A binder for this Streptomyces acyltransferase faces two kinds of chemistry at once. The site combines helices bearing largely nonpolar side chains with a long loop that mixes hydrophobic groups, charges and exposed backbone. Covering nonpolar surface is generally favorable, but any polar group buried along with it needs a partner to replace the water it loses.

Target sequence: MPSTEAPLRLTVAALMHLTGERQADLAAGLGLNQTQISRKQAGTTAWSLSDVDRLSAHYGIPVGDLLVGVKGAPGVVSCCPRRRFFLERDHER

Starting design, a helical minibinder of 90 residues: PTAKSVIDAAERNAEKIDLTRKEAEKKSLAELIRIAVLLFMLMEMMKEIIRSKKVSKKNKRRARRTLRRVSRLMRKAKVHLEKKIREAQQ

Here is the predicted structure of the unmutated complex.
């Protein structure tokens, strides 16, 4: 399936939140620089297979478990890299 | 969508998550990751509602309450996820 990358970006964002990592911290853990992480999380550059191996080693999560969110994550299109959904205007109270 | 409908959906999803110790120990690593991803998404949606100029004060108060609830669930999820990761490394 060609659509696996968007759910991975969400999974990485969730893991960074849980660990308290900034993008620079993750970059250091993966042997990359912050600009590379920013581009991958923005969707401008793909997470490569070697990157997934590095993520697996960094978090201590087997690749199969790391990619599970990709298959089971409905509605992920609205979250990463941006929290975009169009809210209708409420009436003030 | 309306802020109300988004908050209602977040509350329904949060209600379905059982992270009491006994139930969390039954969950696989994959299940805990899916829960953490869902909780993160719900937190981000609540933050967007809170920041929005389109949303009433009433719904912002609701979103803040929901964000606190989901954040507590995320802290529980973190504890159990870390435990499962250690077990998988053995």
């Amino acid at each position: 399936m060609p659509s696996t990358e968007a759910p991975l970006r969400l999974t990485v964002a969730a893991l960074m939140h849980l660990t308290g990592e900034r993008q620079a911290d993750l970059a250091a853990g993966l042997g990359l620089n912050q600009t590379q992480i920013s581009r991958k999380q923005a969707g401008t550059t793909a997470w490569s297979l070697s990157d997934v191996d590095r993520l697996s080693a960094h978090y201590g999560i087997p690749v199969g478990d790391l990619l599970v969110g990709v298959k089971g994550a409905p509605g992920v299109v609205s979250c990463c890299p941006r929290r975009r959904f169009f809210l209708e205007r409420d009436h003030e109270r | 969508p309306t802020a109300k409908s988004v908050i209602d959906a977040a509350e329904r999803n949060a209600e379905k998550i059982d992270l009491t110790r006994k139930e969390a120990e039954k969950k696989s690593l994959a299940e805990l990751i899916r829960i953490a991803v869902l909780l993160f998404m719900l937190m981000e949606m609540m933050k967007e509602i809170i920041r929005s100029k389109k949303v009433s004060k009433k719904n912002k108060r609701r979103a803040r309450r929901t964000l606190r609830r989901v954040s507590r669930l995320m802290r529980k999820a973190k504890v159990h996820l870390e435990k499962k990761i250690r077990e998988a490394q053995q």

All structures and effects were computed from models of the interface, not measured by experiment. Each step was made on the working design, the highest-ranked variant up to that point, and compared with it. Residues belong to the binder unless identified as the target's.

## Step 1: P1I and V55E

The substitutions P1I and V55E ranked lower and were dropped. At the N-terminus, P1 had formed a backbone hydrogen bond with target E88, whereas isoleucine only grazed target S78, F85 and R89. Loop residue 55 lost its faint contacts. The binder also shifted, separating T2 from target E88, and I49 and K54 from target L87. A looser hold on this loop probably explained the result, though either substitution could have caused it.

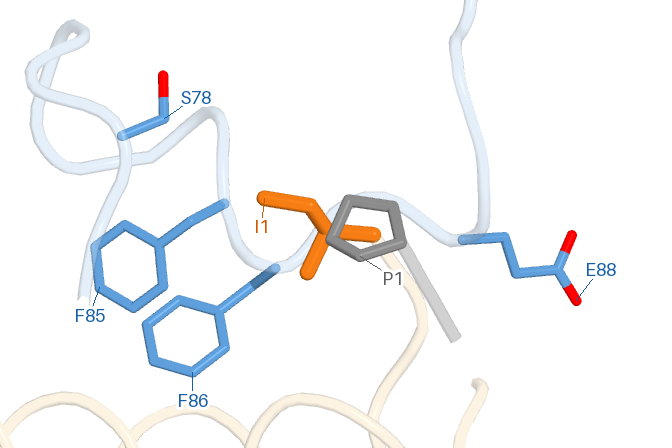
P1I near target S78, F85, F86 and E88, with the old side chain in gray, the new one in orange and target residues in blue. Throughout, dashed lines are the polar contacts of just the one model drawn; only those that persist from model to model count as bonds in the text.

## Step 2: D8E and V55A

Predicted affinity was essentially unchanged by D8E with V55A, and neither was kept. Position 8, in helix 1, made no lasting target contact with either acid. V55 had only brushed target L87, D90 and E92, and alanine still brushed D90, so there was apparently little to lose.

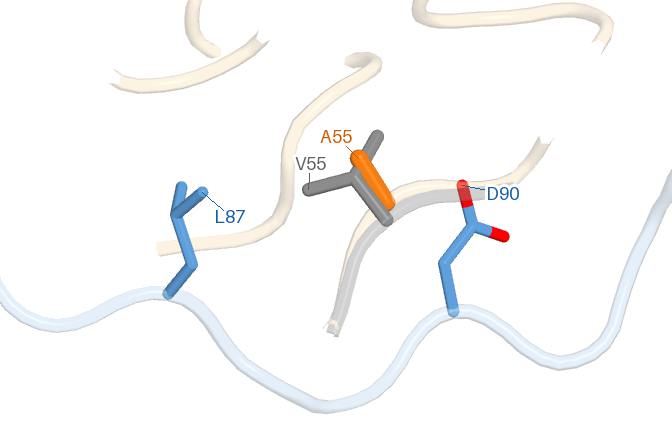
V55A beside target L87 and D90.

## Step 3: F40Q and K58R

Combining F40Q with K58R had a strongly negative predicted effect, and both were discarded. From helix 3, the F40 ring had covered target L10, A13, A14 and H17, while K58 in helix 4 had no steady partner. The variant could not be placed reliably on the target, leaving its contacts unknown. Putting a polar amide on a mostly nonpolar patch was the likelier cause.

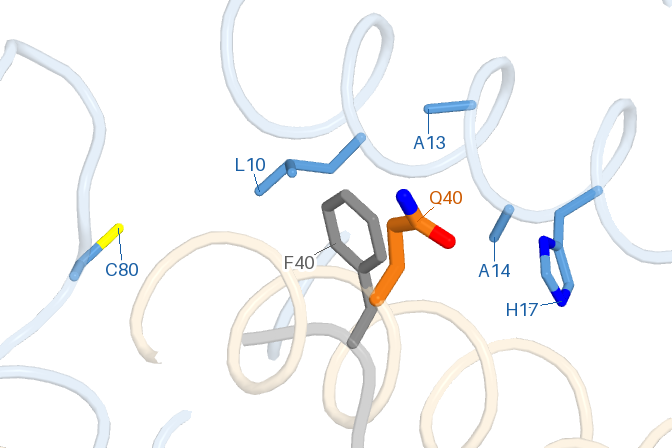
F40Q with target L10, A13, A14 and H17.

## Step 4: R34Q

R34Q was predicted to stabilize the complex and entered the working design. In helix 3, arginine had rested against target V68 and G69. Glutamine kept the V68 contact, and nearby V37 gained one with target V70. A shorter, neutral side chain may have let the helix settle better against this loop.

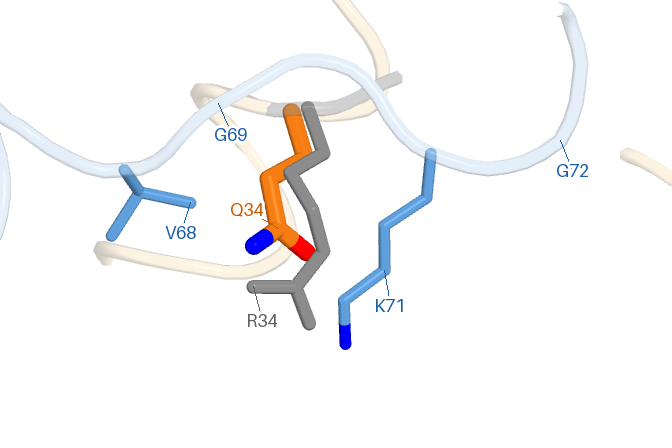
R34Q alongside target V68, G69 and K71.

## Step 5: T2S and F40I

With T2S and F40I, the design ranked far lower and was set aside. T2, in the N-terminal loop, had leaned on target E88, which serine hardly reached. Isoleucine at position 40 retained target A14 and H17 but lost A13, and I33 parted from target D65. A branched aliphatic group may be a poor replacement for a broad ring here, although T2S could have shared the blame.

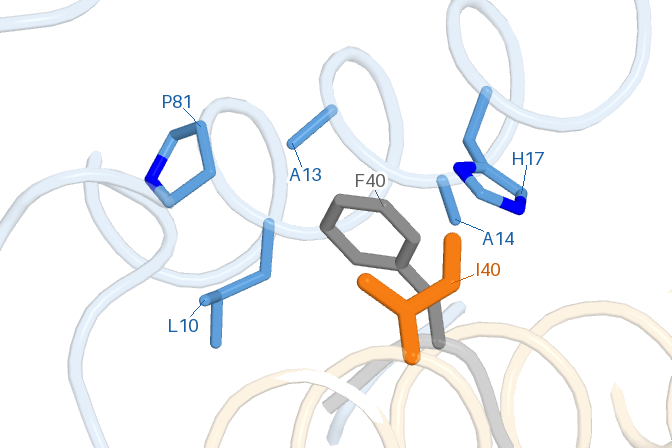
F40I facing target L10, A13, A14 and H17.

## Step 6: N59R and I85S

Predicted affinity decreased sharply with N59R and I85S, so these helix 4 substitutions were not retained. N59 had hydrogen-bonded to target D90. Arginine found no steady partner despite its complementary charge, and K54 and S56 also lost contacts. At position 85, serine exchanged nonpolar contact with target G60 and I61 for hydrogen bonds to the backbone of target Y59 and G60. Those bonds evidently did not offset the combined losses.

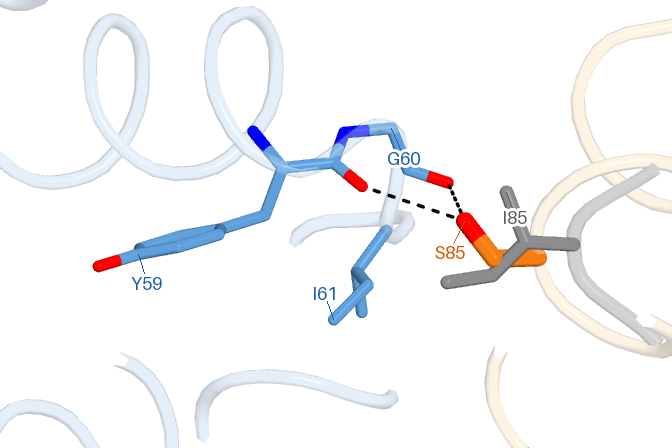
I85S next to target Y59, G60 and I61.

## Step 7: F40Y

F40Y ranked about level with the working design, which kept phenylalanine. Tyrosine preserved the contacts with target A13, A14 and H17 and also lay against target L10, while E44 reached target P81. The shared aromatic ring seemed to be what mattered, with the hydroxyl merely tolerated.

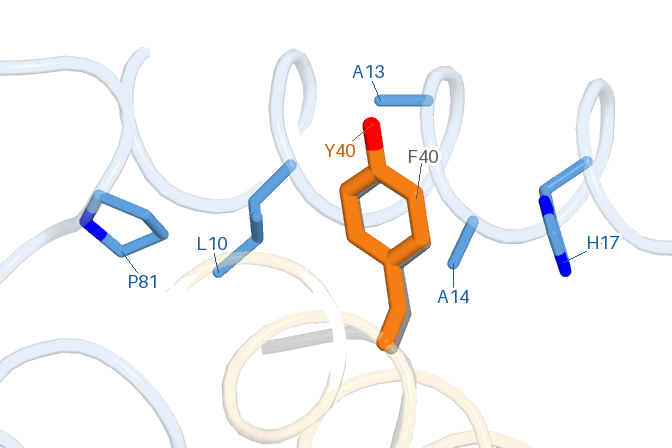
F40Y among target L10, A13, A14, H17 and P81.

## Step 8: K78Q

The predicted effect of K78Q was negative, and lysine stayed. At this helix 4 position, both side chains touched target L18 and hydrogen-bonded to its backbone. The contacts therefore did not explain the difference, though the lost positive charge may have contributed.

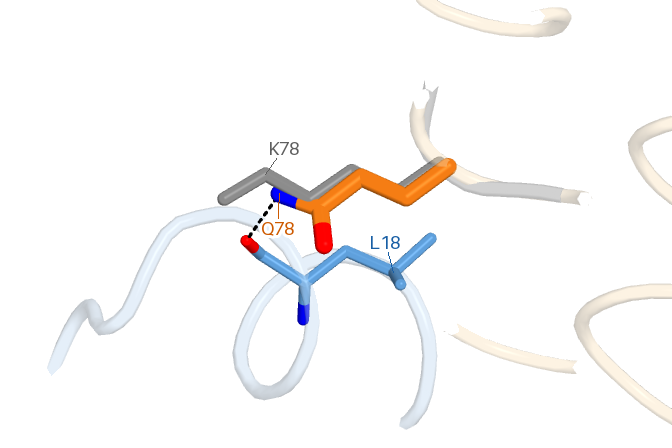
K78Q beside target L18.

## Step 9: L42M and Q89N

Together, L42M and Q89N increased predicted affinity, and both were carried forward. Neither leucine nor methionine at position 42, in helix 3, engaged the target steadily. Near the end of helix 4, Q89 had only skimmed target G60, whereas asparagine hydrogen-bonded to its backbone. The shorter amide was plausibly better placed, although this step did not isolate it.

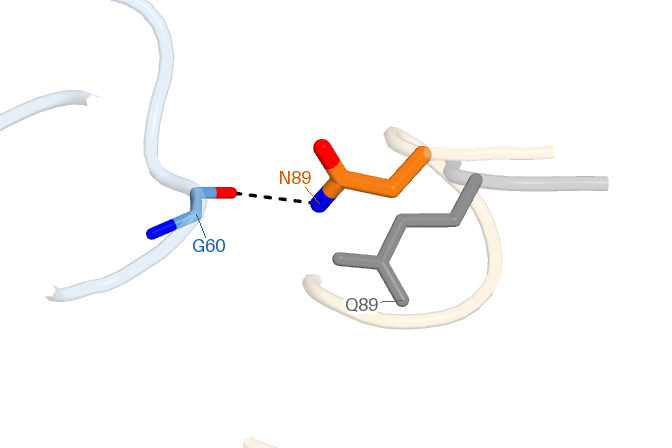
Q89N near target G60.

## Step 10: Q34T and A36G

Q34T with A36G was predicted to destabilize the complex, leaving the working design unchanged. Q34 had lain against target G69, while threonine scarcely reached target V68. A36 had lightly touched target A14 and L18, and glycine kept only the former. Both new residues are smaller and less favorable in a helix, so lost reach or a less stable helix 3 could have been responsible.

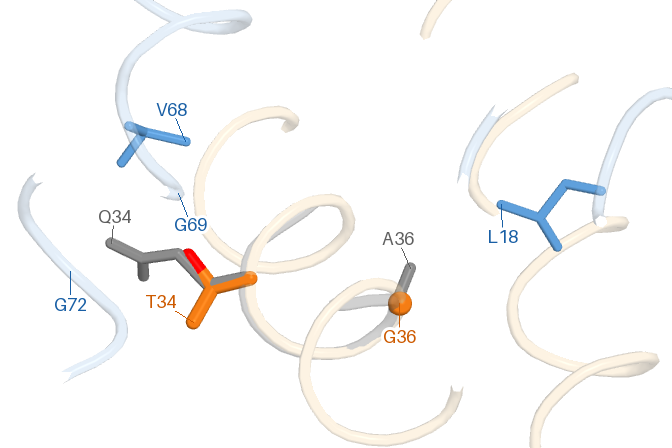
Q34T and A36G with target L18, V68 and G69.

## Step 11: V37Q and M42L

The variant carrying V37Q and the reversion M42L ranked higher and became the working design. V37 had made nonpolar contact with target L10 and T11. Glutamine lay along target L10 and V70 while hydrogen-bonding to target T11 and the backbone of target P7 and V68. Nearby, Q34 gained a bond to the backbone of target G69, and I33 met target V68. Since L42 only grazed target V76, the gain more likely came from an amide finding polar partners between the target's helix and loop.

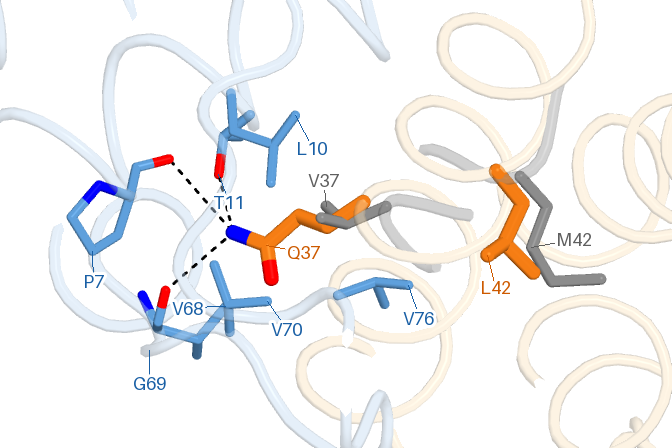
V37Q and M42L amid target P7, L10, T11, V68, V70 and V76.

## Step 12: T2I and S56R

A large decrease in predicted affinity followed T2I and S56R, and neither was adopted. Loop residue S56 had hydrogen-bonded to target D90 through both backbone and side chain, but arginine held no steady contact. Position 2 moved from target E88 to F86, the P1 backbone bond disappeared, and V6 and E48 lost target F85. Either substitution could have unsettled this region. As in step 6, arginine did not reproduce a small polar residue's bonding to the aspartate.

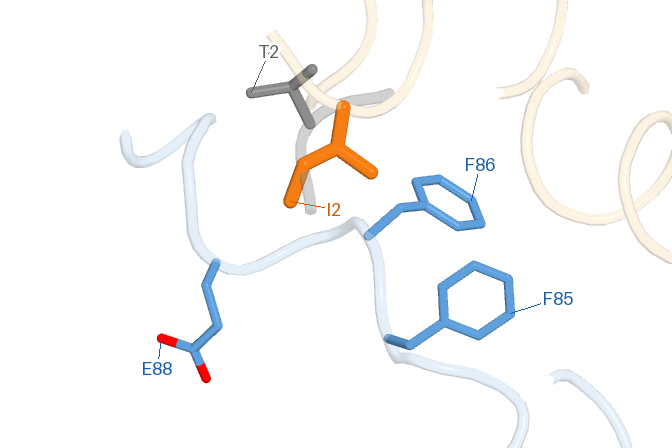
T2I near target F85, F86 and E88.

## Step 13: Q34N and I49V

The pair Q34N and I49V ranked lower and was dropped. Q34 had contacted target V68 and K71 and bonded to the backbone of target G69, whereas asparagine met target A73 instead. Farther along helix 3, valine kept only a trace of I49's contact with target L87. Each substitution removed a carbon, suggesting that reach mattered at one or both positions.

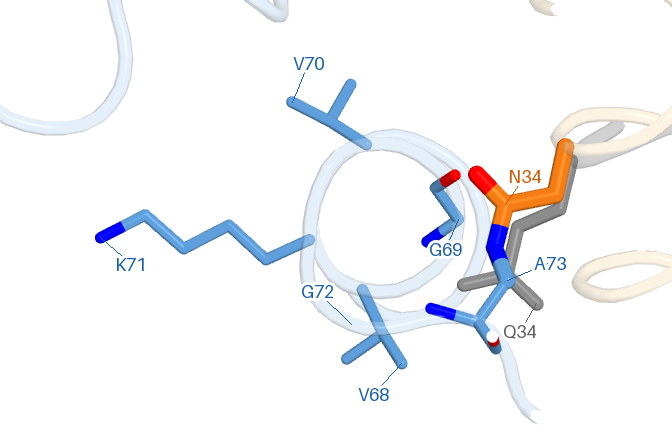
Q34N with target V68, G69, K71 and A73.

## Step 14: M45N

M45N had a positive predicted effect and joined the working design. In helix 3, methionine had rested on target F85. Asparagine kept that contact, added target V77 and hydrogen-bonded to its backbone. Helix 1 also engaged further: A9 met target G75, while N13 touched target V76 and bonded to the backbone of target P74. The short amide may have held the target loop where both helices could reach it.

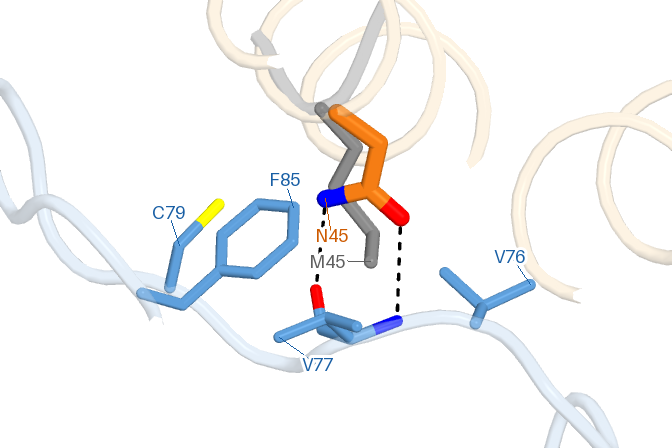
M45N among target V76, V77, C79 and F85.

## Step 15: I85L

I85L made no appreciable difference to the ranking, so isoleucine remained. Leucine stayed against target I61 but lost target G60, as did the hydrogen bond from N89. Nonpolar contact with target I61 may have been sufficient, which also cautions against crediting too much to the N89 bond.

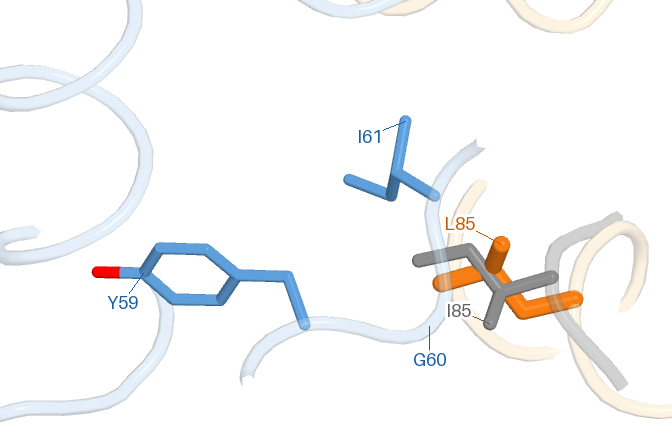
I85L beside target Y59, G60 and I61.

## Step 16: Q34I

Predicted affinity decreased with Q34I, and glutamine was retained. Isoleucine still touched target V68 but lost target K71 and the bond to the backbone of target G69. A9 and N13 also lost their contacts with the target loop. Across the variants at position 34, glutamine seemed to offer the most suitable combination of length and neutral polarity.

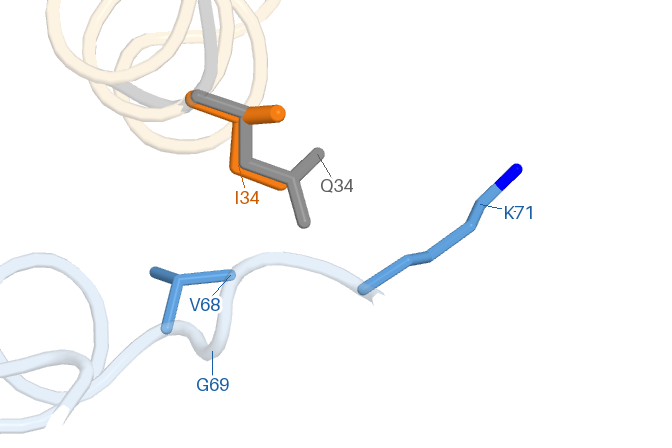
Q34I near target V68, G69 and K71.

## The final design and the target's preferences

The best design overall came from step 14. It carried R34Q, V37Q, M45N and Q89N, ranked far higher than the start and had a confidently predicted interface.

Final sequence: PTAKSVIDAAERNAEKIDLTRKEAEKKSLAELIQIAQLLFMLMENMKEIIRSKKVSKKNKRRARRTLRRVSRLMRKAKVHLEKKIREANQ

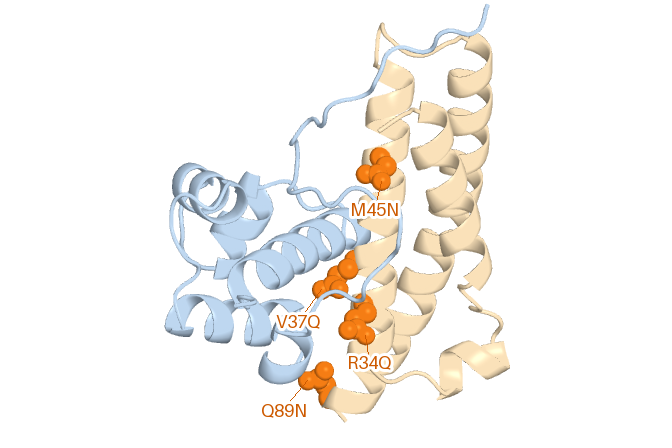
The whole final complex, with the target in pale blue, the binder in pale orange and side chains that differ from the start as orange spheres.

On the target's nonpolar patches, the predictions favored an aromatic ring at binder position 40, over target L10, A13, A14 and H17, and isoleucine or leucine at 85, against target I61. Along exposed target backbone, they favored neutral amides of suitable length: glutamine at 34 and asparagine at 45, and, on the evidence of paired substitutions, glutamine at 37 and asparagine at 89. Lysine was preferred to glutamine at 78. The higher-ranked designs also held the target's C-terminal stretch, with P1 and T2 at target E88, I49 at target L87, and the small polar S56 and N59 at target D90.

The predictions argued against arginine, branched residues or shorter side chains at 34. With less certainty about individual causes, they also disfavored losing the ring at 40, serine at 85, glycine within helix 3, and arginine in place of the small partners of target D90.